Mutating a minibinder against a bacterial HU family protein

A phenylalanine on one strand of the target, an HU family DNA-binding protein from Gammaproteobacteria, lies beneath the middle helix of an 87-residue, three-helix minibinder. All structures and binding outcomes here are computed, with no measurement behind them.

Target: MTNNTFNKSDLSEKISGSLNLSSSLTSDYLAQLCGVLASSIALKNRAEFRDFGSFVKKTIRPRKFINPKTKNVSFLGETHTILFSPSKNLLDD

Starting binder: SSSFEEAARIVAEALLEAAREYAERRGGESEEEFVRRFLRNSRSSLVEIFREHFGEQLPEESLEEAAEAFAELILENAYELLRRLRG

In silico complex, binder last:
């Protein structure tokens, strides 16, 4: 029985093996890039990479819901997600 | 470690959404073929991203390897998402 393990550490080791890079070295490069992404998103709500795409923090406003059974009003608080928008020139040719 | 995997997953999801939007416009290209083409066409841009941030610390070959590692991580995530959708 094959274990369909999709945890993140397994994927990192898979990438390291495929590209003949040490797991530690590969992780260091990727972690530093992700640090740049995190800093840009924290400061500017976005990280733009020319001719690749941009990561954008999207804020979903607080919303009001009325429970149809109880008629009680509930609030769903502010939420955040990160989306990626591919560069359009790479989508077309 | 989990941060770079999250970034790759976000990109993969967006590329698969784009592939579905563009599939009828671009002929019989599969979603996987679309993602591979996007990553191939963006390789020099990915190398420039790594060069801009790590170019004083790493030789050119290491920048290229890191960029390729990130692209492969994106592709693996796209493959995983497609496997989930197909069952």
């Amino acid at each position: 029985m094959t274990n369909n393990t999709f945890n993140k550490s397994d994927l990192s080791e898979k990438i390291s093996g495929s590209l003949n890079l040490s797991s530690s070295l590969t992780s260091d490069y990727l972690a530093q890039l992700c640090g740049v992404l995190a800093s840009s998103i924290a400061l500017k709500n976005r990280a733009e990479f020319r001719d690749f795409g941009s990561f954008v923090k999207k804020t979903i406003r607080p919303r009001k819901f009325i429970n149809p059974k109880t008629k009680n009003v509930s609030f769903l608080g502010e939420t955040h997600t990160i989306l990626f928008s591919p560069s359009k020139n790479l989508l077309d040719d | 470690s989990s941060s770079f995997e999250e970034a790759a997953r976000i990109v993969a999801e967006a590329l698969l959404e784009a592939a579905r939007e563009y599939a009828e416009r671009r002929g019989g290209e599969s979603e996987e073929e679309f993602v591979r083409r996007f990553l191939r066409n963006s390789r020099s841009s990915l190398v420039e991203i790594f060069r801009e941030h790590f170019g004083e610390q790493l030789p050119e070959e290491s920048l290229e390897e890191a960029a390729e590692a990130f692209a492969e991580l994106i592709l693996e995530n796209a493959y995983e998402l497609l496997r989930r959708l197909r069952g």

A script picks the mutations. Each mutant is built on the best design so far and compared with it, beginning with the starting binder.

The predicted effect of E5Y/Y22W/E68V/E72I on binding is a large reduction. Beforehand, binder Tyr22 rests on target Leu91 and Glu72 on target Leu19, while Glu5 and Glu68 contribute little. The bulkier tryptophan may fit poorly, but the mutant has no reliable modelled position, so its contacts cannot settle the cause.

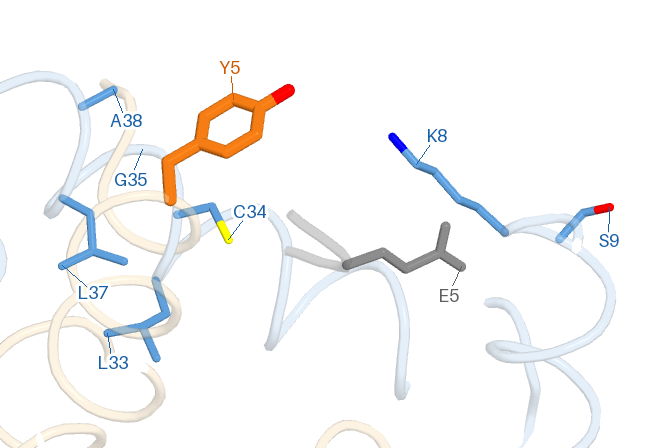
E5Y on the earlier pose near target Lys8 and Ser9, with the old side chain gray, the new one orange and target residues blue. In every panel, a dashed line is a polar contact in that particular model; some don't hold up in repeat predictions, and the text doesn't count them.

For complex formation, the predicted consequence of A14M/S62W/E68V is a large loss. The binder's small Ala14 sits against target Phe84, and Ser62 grazes target Tyr29. Enlarging both could crowd the interface, though no dependable complex emerges to show it.

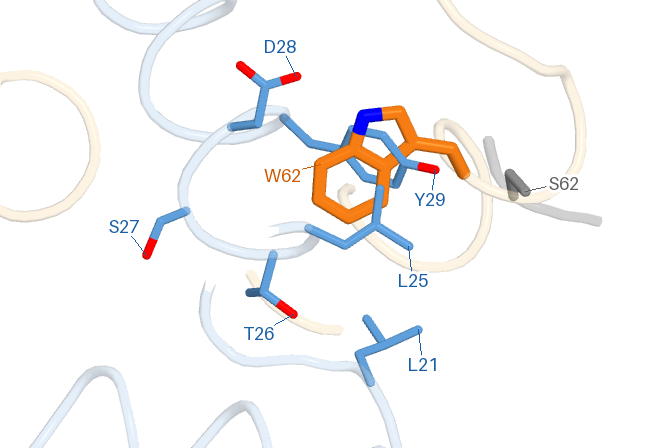
S62W on the earlier pose near target Leu25 and Tyr29.

Think of L46F/I49G/F54Y as a major downgrade to predicted binding. In the binder's second helix, Leu46 and Ile49 cover target Phe52, the strand phenylalanine, and Phe54 meets target Gln32 and Leu33. The mutant's placement is uncertain, but glycine removes a hydrophobic side chain and favors helices poorly, making it a plausible culprit.

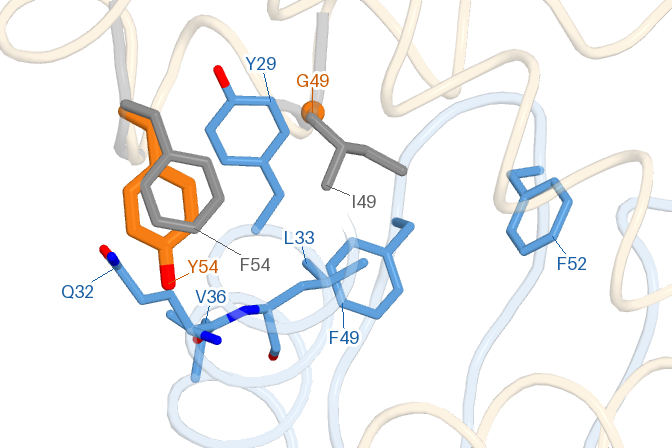
F54Y and I49G on the earlier pose near target Gln32, Leu33, Phe49 and Phe52.

For E5W/A14I/S62I, we expect weaker binding. Binder Glu5 and Ser62 only brush the target, whereas Ala14 lies directly on target Phe84. Branched isoleucine may be awkward there; with the docking unresolved, added hydrophobic bulk offers no visible return.

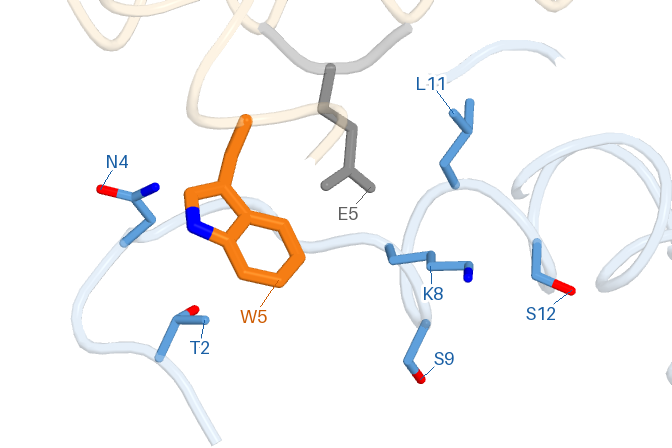
E5W near target Lys8, Ser9 and Ser12.

The F50V/F54M/E65F/E76P mutant is predicted to bind much less strongly. It gives up the binder rings that cover target Tyr29, Gln32 and Leu33, along with the salt bridge from Glu76 to target Lys14. Proline may also disrupt the third helix. No trustworthy arrangement remains to separate these explanations.

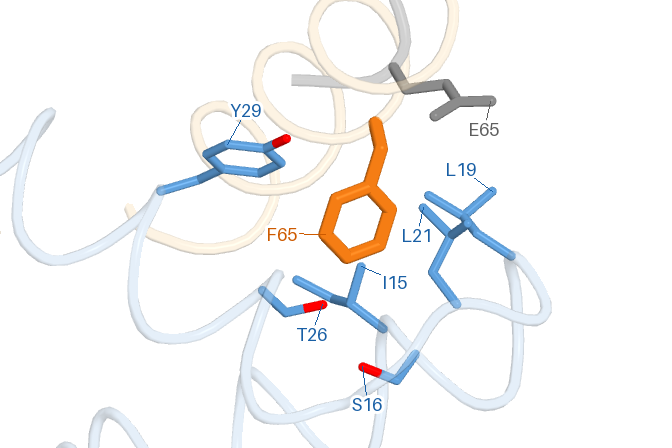
E65F near target Leu19 and Leu21.

The computed effect of I10L/S62L/E65L/E76M on binding is a reduction. Binder Ile10 fits against target Phe55, Ile82 and Leu83, and leucine offers a different shape. Methionine cannot keep Glu76's salt bridge, and the other leucines replace marginal contacts. Where this mutant sits is unclear.

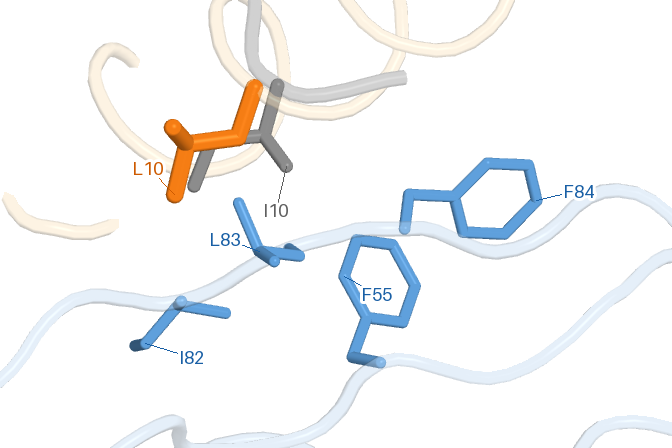
I10L on the earlier pose near target Phe55, Ile82 and Leu83.

R37K/L46R/F50M/A66P brings a predicted loss in complex formation, again without a settled binding geometry. Lysine retains the charge that binder Arg37 offers target Asp93. However, L46R puts a charge where leucine covered target Phe52, F50M removes a ring beside target Tyr29, and A66P places proline in a helix. Any of these could hurt.

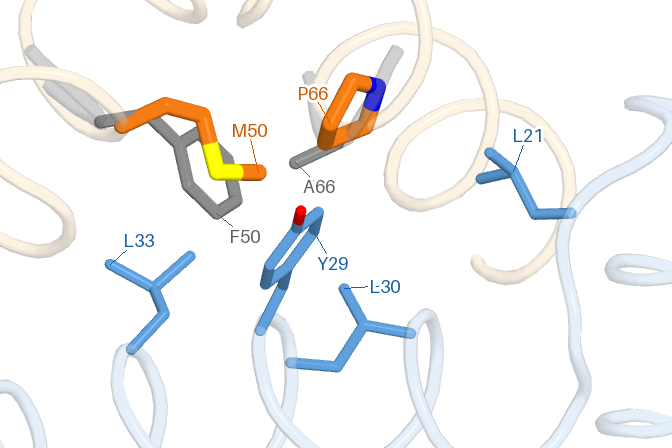
F50M and A66P on the earlier pose near target Tyr29 and Leu33.

Think of A66N/L73F/E80Q as roughly neutral for predicted binding. Binder position 66 trades contact with target Tyr29 for a hydrogen bond to Thr26. Position 73 moves from target Leu11 and Ile15 to Leu21, and position 80 loses its faint contacts. Gains and losses elsewhere appear to balance, and the starting design stays in place.

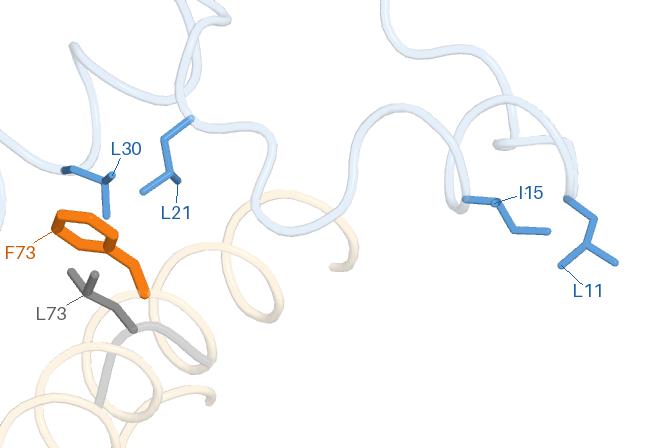
L73F near target Leu11, Ile15 and Leu21.

For F4D/R26K/I74V, we expect binding to weaken. Binder Phe4 covers target Leu30 and Cys34, a nonpolar patch ill suited to aspartate. Binder Arg26 hydrogen-bonds to the backbone of target Leu91 and Asp92, which lysine may do less well, while Ile74 is peripheral. These remain inferences, since the mutant cannot be placed reliably.

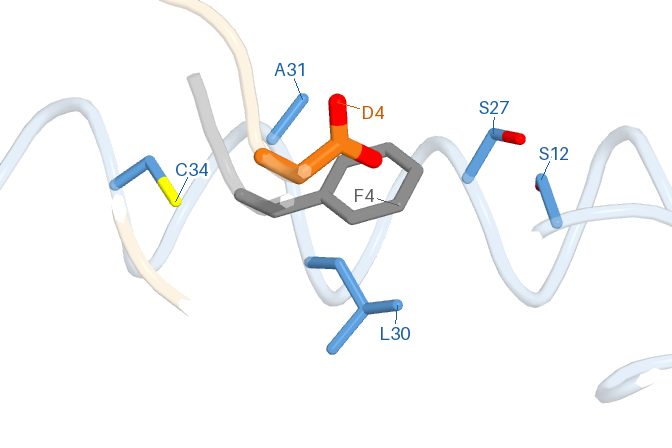
F4D on the earlier pose near target Leu30 and Cys34.

S2Y/F38I/N41W/E72V is modelled as binding far less strongly, with no convincing complex. Binder Phe38 spans target Phe52, Pro86, Leu90 and Leu91, a surface isoleucine probably cannot cover. Tryptophan also adds considerable bulk where binder Asn41 just reaches target Leu90.

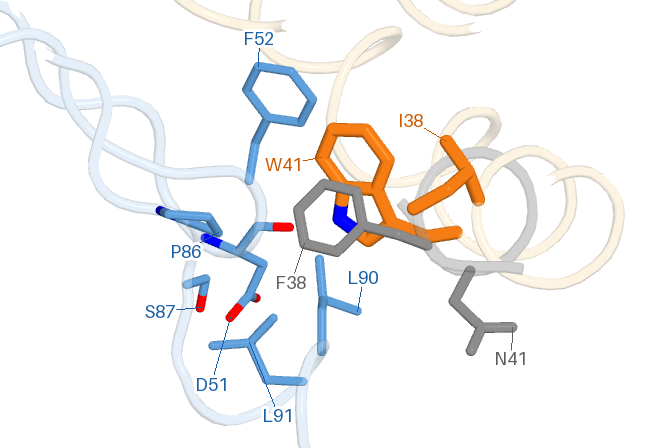
F38I and N41W on the earlier pose near target Pro86, Leu90 and Leu91.

The predicted effect of L15P/S62A/F70Y is a sharp reduction in binding. Proline interrupts the first helix where binder Leu15 meets target Pro86. Tyrosine brings a hydroxyl to Phe70's contact with target Leu30 and Leu33, whose side chains cannot hydrogen-bond to it. Either could explain why the mutant finds no clear position.

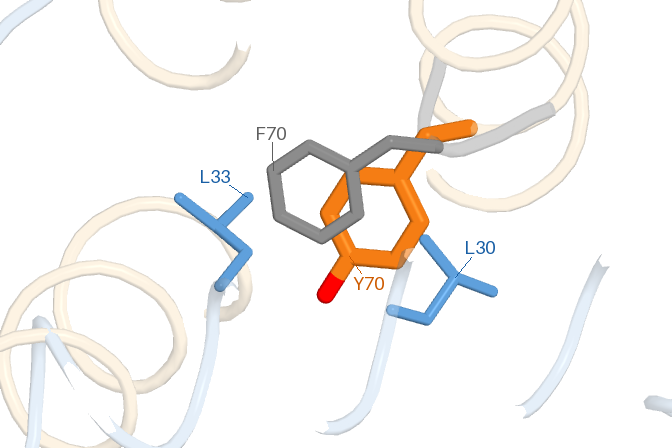
F70Y on the earlier pose near target Leu30 and Leu33.

The computed consequence of I10Q/F50L/E80R for complex formation is a loss. Polar glutamine replaces binder Ile10 on the target's hydrophobic strands, and leucine replaces the Phe50 ring against target Tyr29 and Leu33. The new contacts are undetermined. Every Phe50 replacement so far accompanies a decline, though always alongside other mutations.

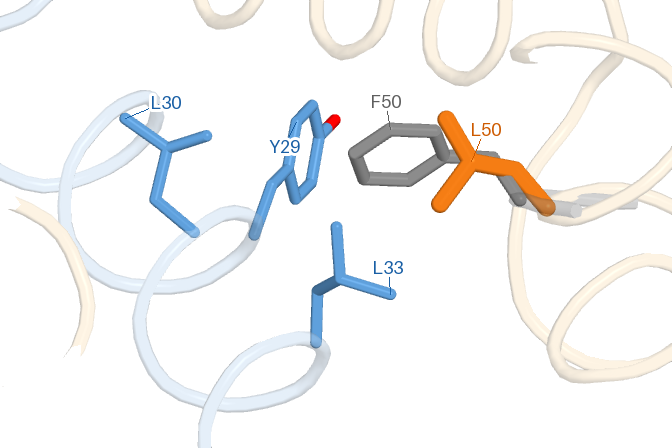
F50L on the earlier pose near target Tyr29 and Leu33.

Think of A14P/R26K/I49V/E68I as a downgrade to predicted binding. Proline likely distorts the binder helix facing target Phe84, valine shortens the side chain on target Phe49 and Phe52, and Arg26 is again replaced. The modelled complex is too uncertain to apportion blame.

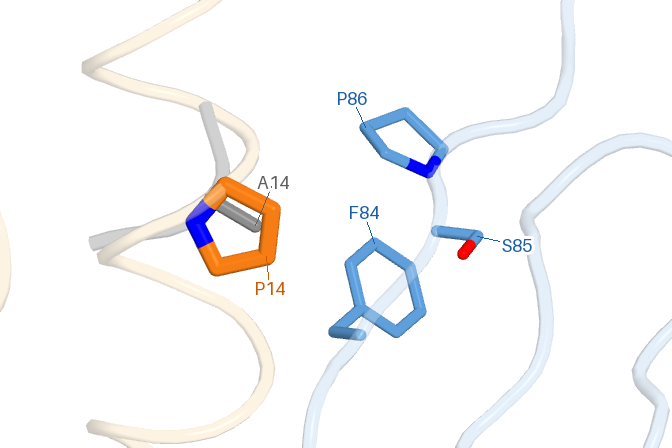
A14P on the earlier pose near target Phe84 and Pro86.

For F4Y/A7I/L15M, we expect much stronger binding. Binder Tyr4 keeps an aromatic ring on target Leu30 and Cys34. Where Ala7 only skimmed target Cys34, Leu37 and Phe55, isoleucine now nestles against them, plausibly filling an underused hydrophobic space. Met15 loses leucine's contact with target Pro86 and has no consistent partner.

The binder also shifts. Its Val11 gains target Phe52 and its Arg37 hydrogen-bonds to the backbone of target Asp92, while its Phe38 leaves target Phe52 and Leu91. No mutation can be credited alone, and all three carry forward in what is now the best design so far.

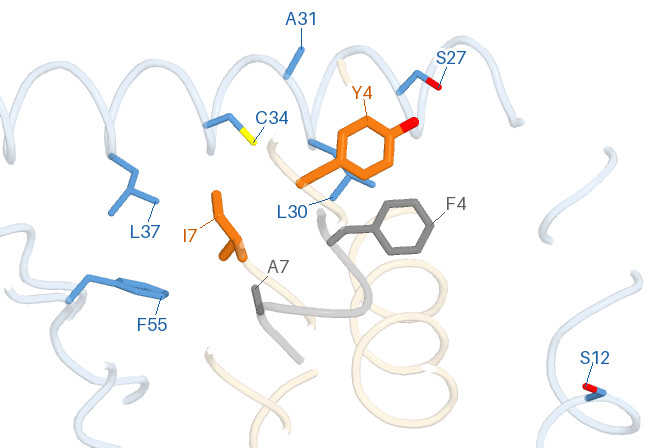
F4Y and A7I near target Leu30, Cys34, Leu37 and Phe55.

The E6R/V11L/N41K/S62E mutant is predicted to bind more strongly than that design. Binder Leu11 keeps valine's contact with target Phe55 but exchanges Phe52 and Phe84 for Ile82. Binder Lys41 retains asparagine's contact with target Leu90 and its hydrogen bond to the Asn89 backbone, and adds another to the Asp92 backbone. A long, positive side chain plausibly suits this acidic tail.

Binder position 6 has no lasting contact before or after, and position 62 loses target Leu25 and Tyr29. The binder moves again, bringing its Ile7 onto target Ala38 and away from Leu37 and Phe55. All four mutations carry forward, their separate contributions unknown.

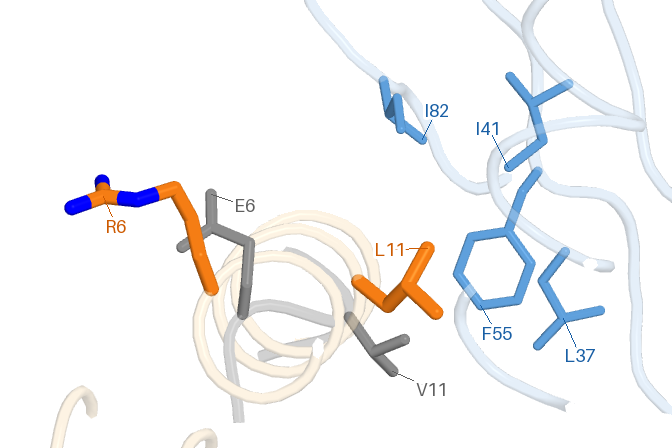
V11L and E6R, with the old binder laid onto the new pose, near target Leu37, Ile41, Phe55 and Ile82.

The predicted effect of L11F/Y22E/S45G/L85I on binding is about neutral. Binder Phe11 keeps target Phe55 and Ile82 and extends to Leu37 and Ile41. Meanwhile, Glu22 keeps target Leu91 but loses Pro86, Gly45 nearly lets go of target Phe52, and position 85 stays out of contact. Better filling at one site may offset losses at others. These mutations are not kept.

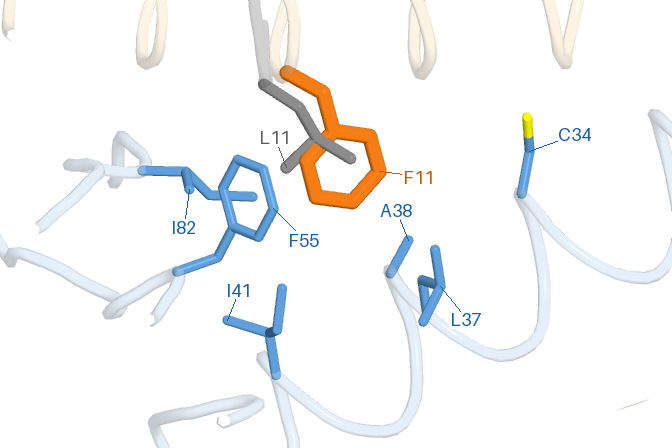
L11F near target Leu37, Ile41, Phe55 and Ile82.

L11G/Y22F/E29A/F38R brings a large predicted loss in complex formation. Alanine removes binder Glu29's negative charge near target Asp93, which ought to help, and Y22F preserves a ring. But glycine strips away the side chain on target Phe55 and Ile82, and arginine brings charge to the hydrophobic patch under binder Phe38. Those changes probably dominate, although the mutant's placement is unresolved.

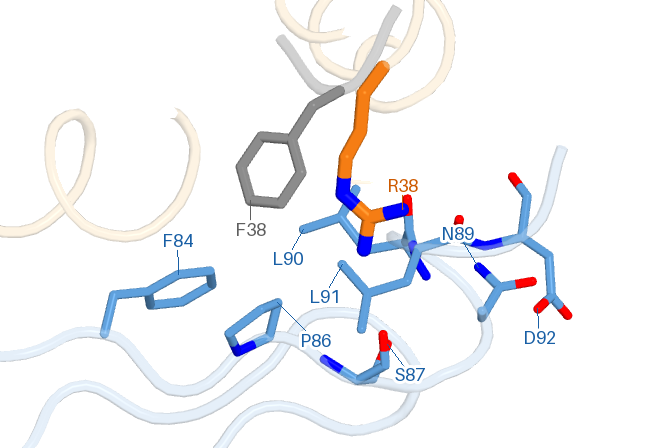
F38R on the earlier pose near target Phe84, Pro86, Leu90 and Leu91.

The best design overall carries F4Y/E6R/A7I/V11L/L15M/N41K/S62E. It has a confidently modelled interface and far better predicted binding than the start.

Final binder: SSSYERIARILAEAMLEAAREYAERRGGESEEEFVRRFLRKSRSSLVEIFREHFGEQLPEEELEEAAEAFAELILENAYELLRRLRG

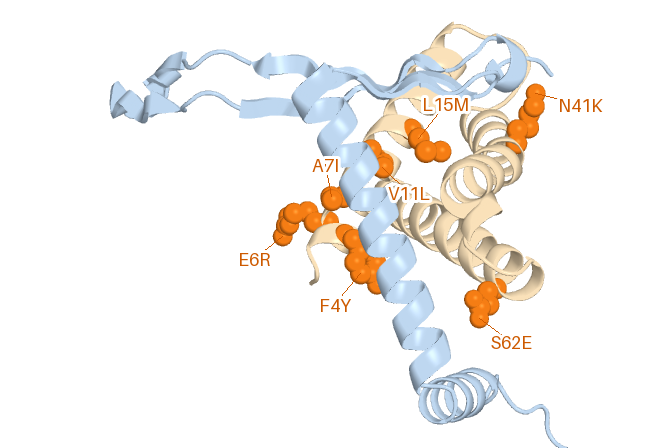
The whole final complex, with the target pale blue, the binder pale orange and side chains that differ from the start as orange spheres.

The predictions favor broad hydrophobic coverage of this target. On its helical face, they favor binder aromatics at positions 4, 50, 54 and 70, covering target Tyr29, Leu30, Leu33 and Cys34, with Ile7 beside Cys34 and Ala38. In the final model, binder Tyr4 also hydrogen-bonds to target Ser27.

On the target's strands, they favor nonpolar binder side chains at 10, 11, 15, 46 and 49 and a small alanine at 14, together covering target Phe49, Phe52, Phe55, Ile82 and Phe84. Binder Met15 does reach the strand phenylalanines in this final model. Near the target's tail, binder Phe38 and Tyr22 cover Pro86 and Leu91, while binder Arg26 and Arg37 form salt bridges with Asp93 and binder Lys41 hydrogen-bonds to the backbone.

The predictions argue against prolines within helices, charges on hydrophobic patches, shrinking the central aromatics, and adding bulk at the margins without a clear partner. Because every mutant combines several changes, these preferences are inferences from groups of mutations.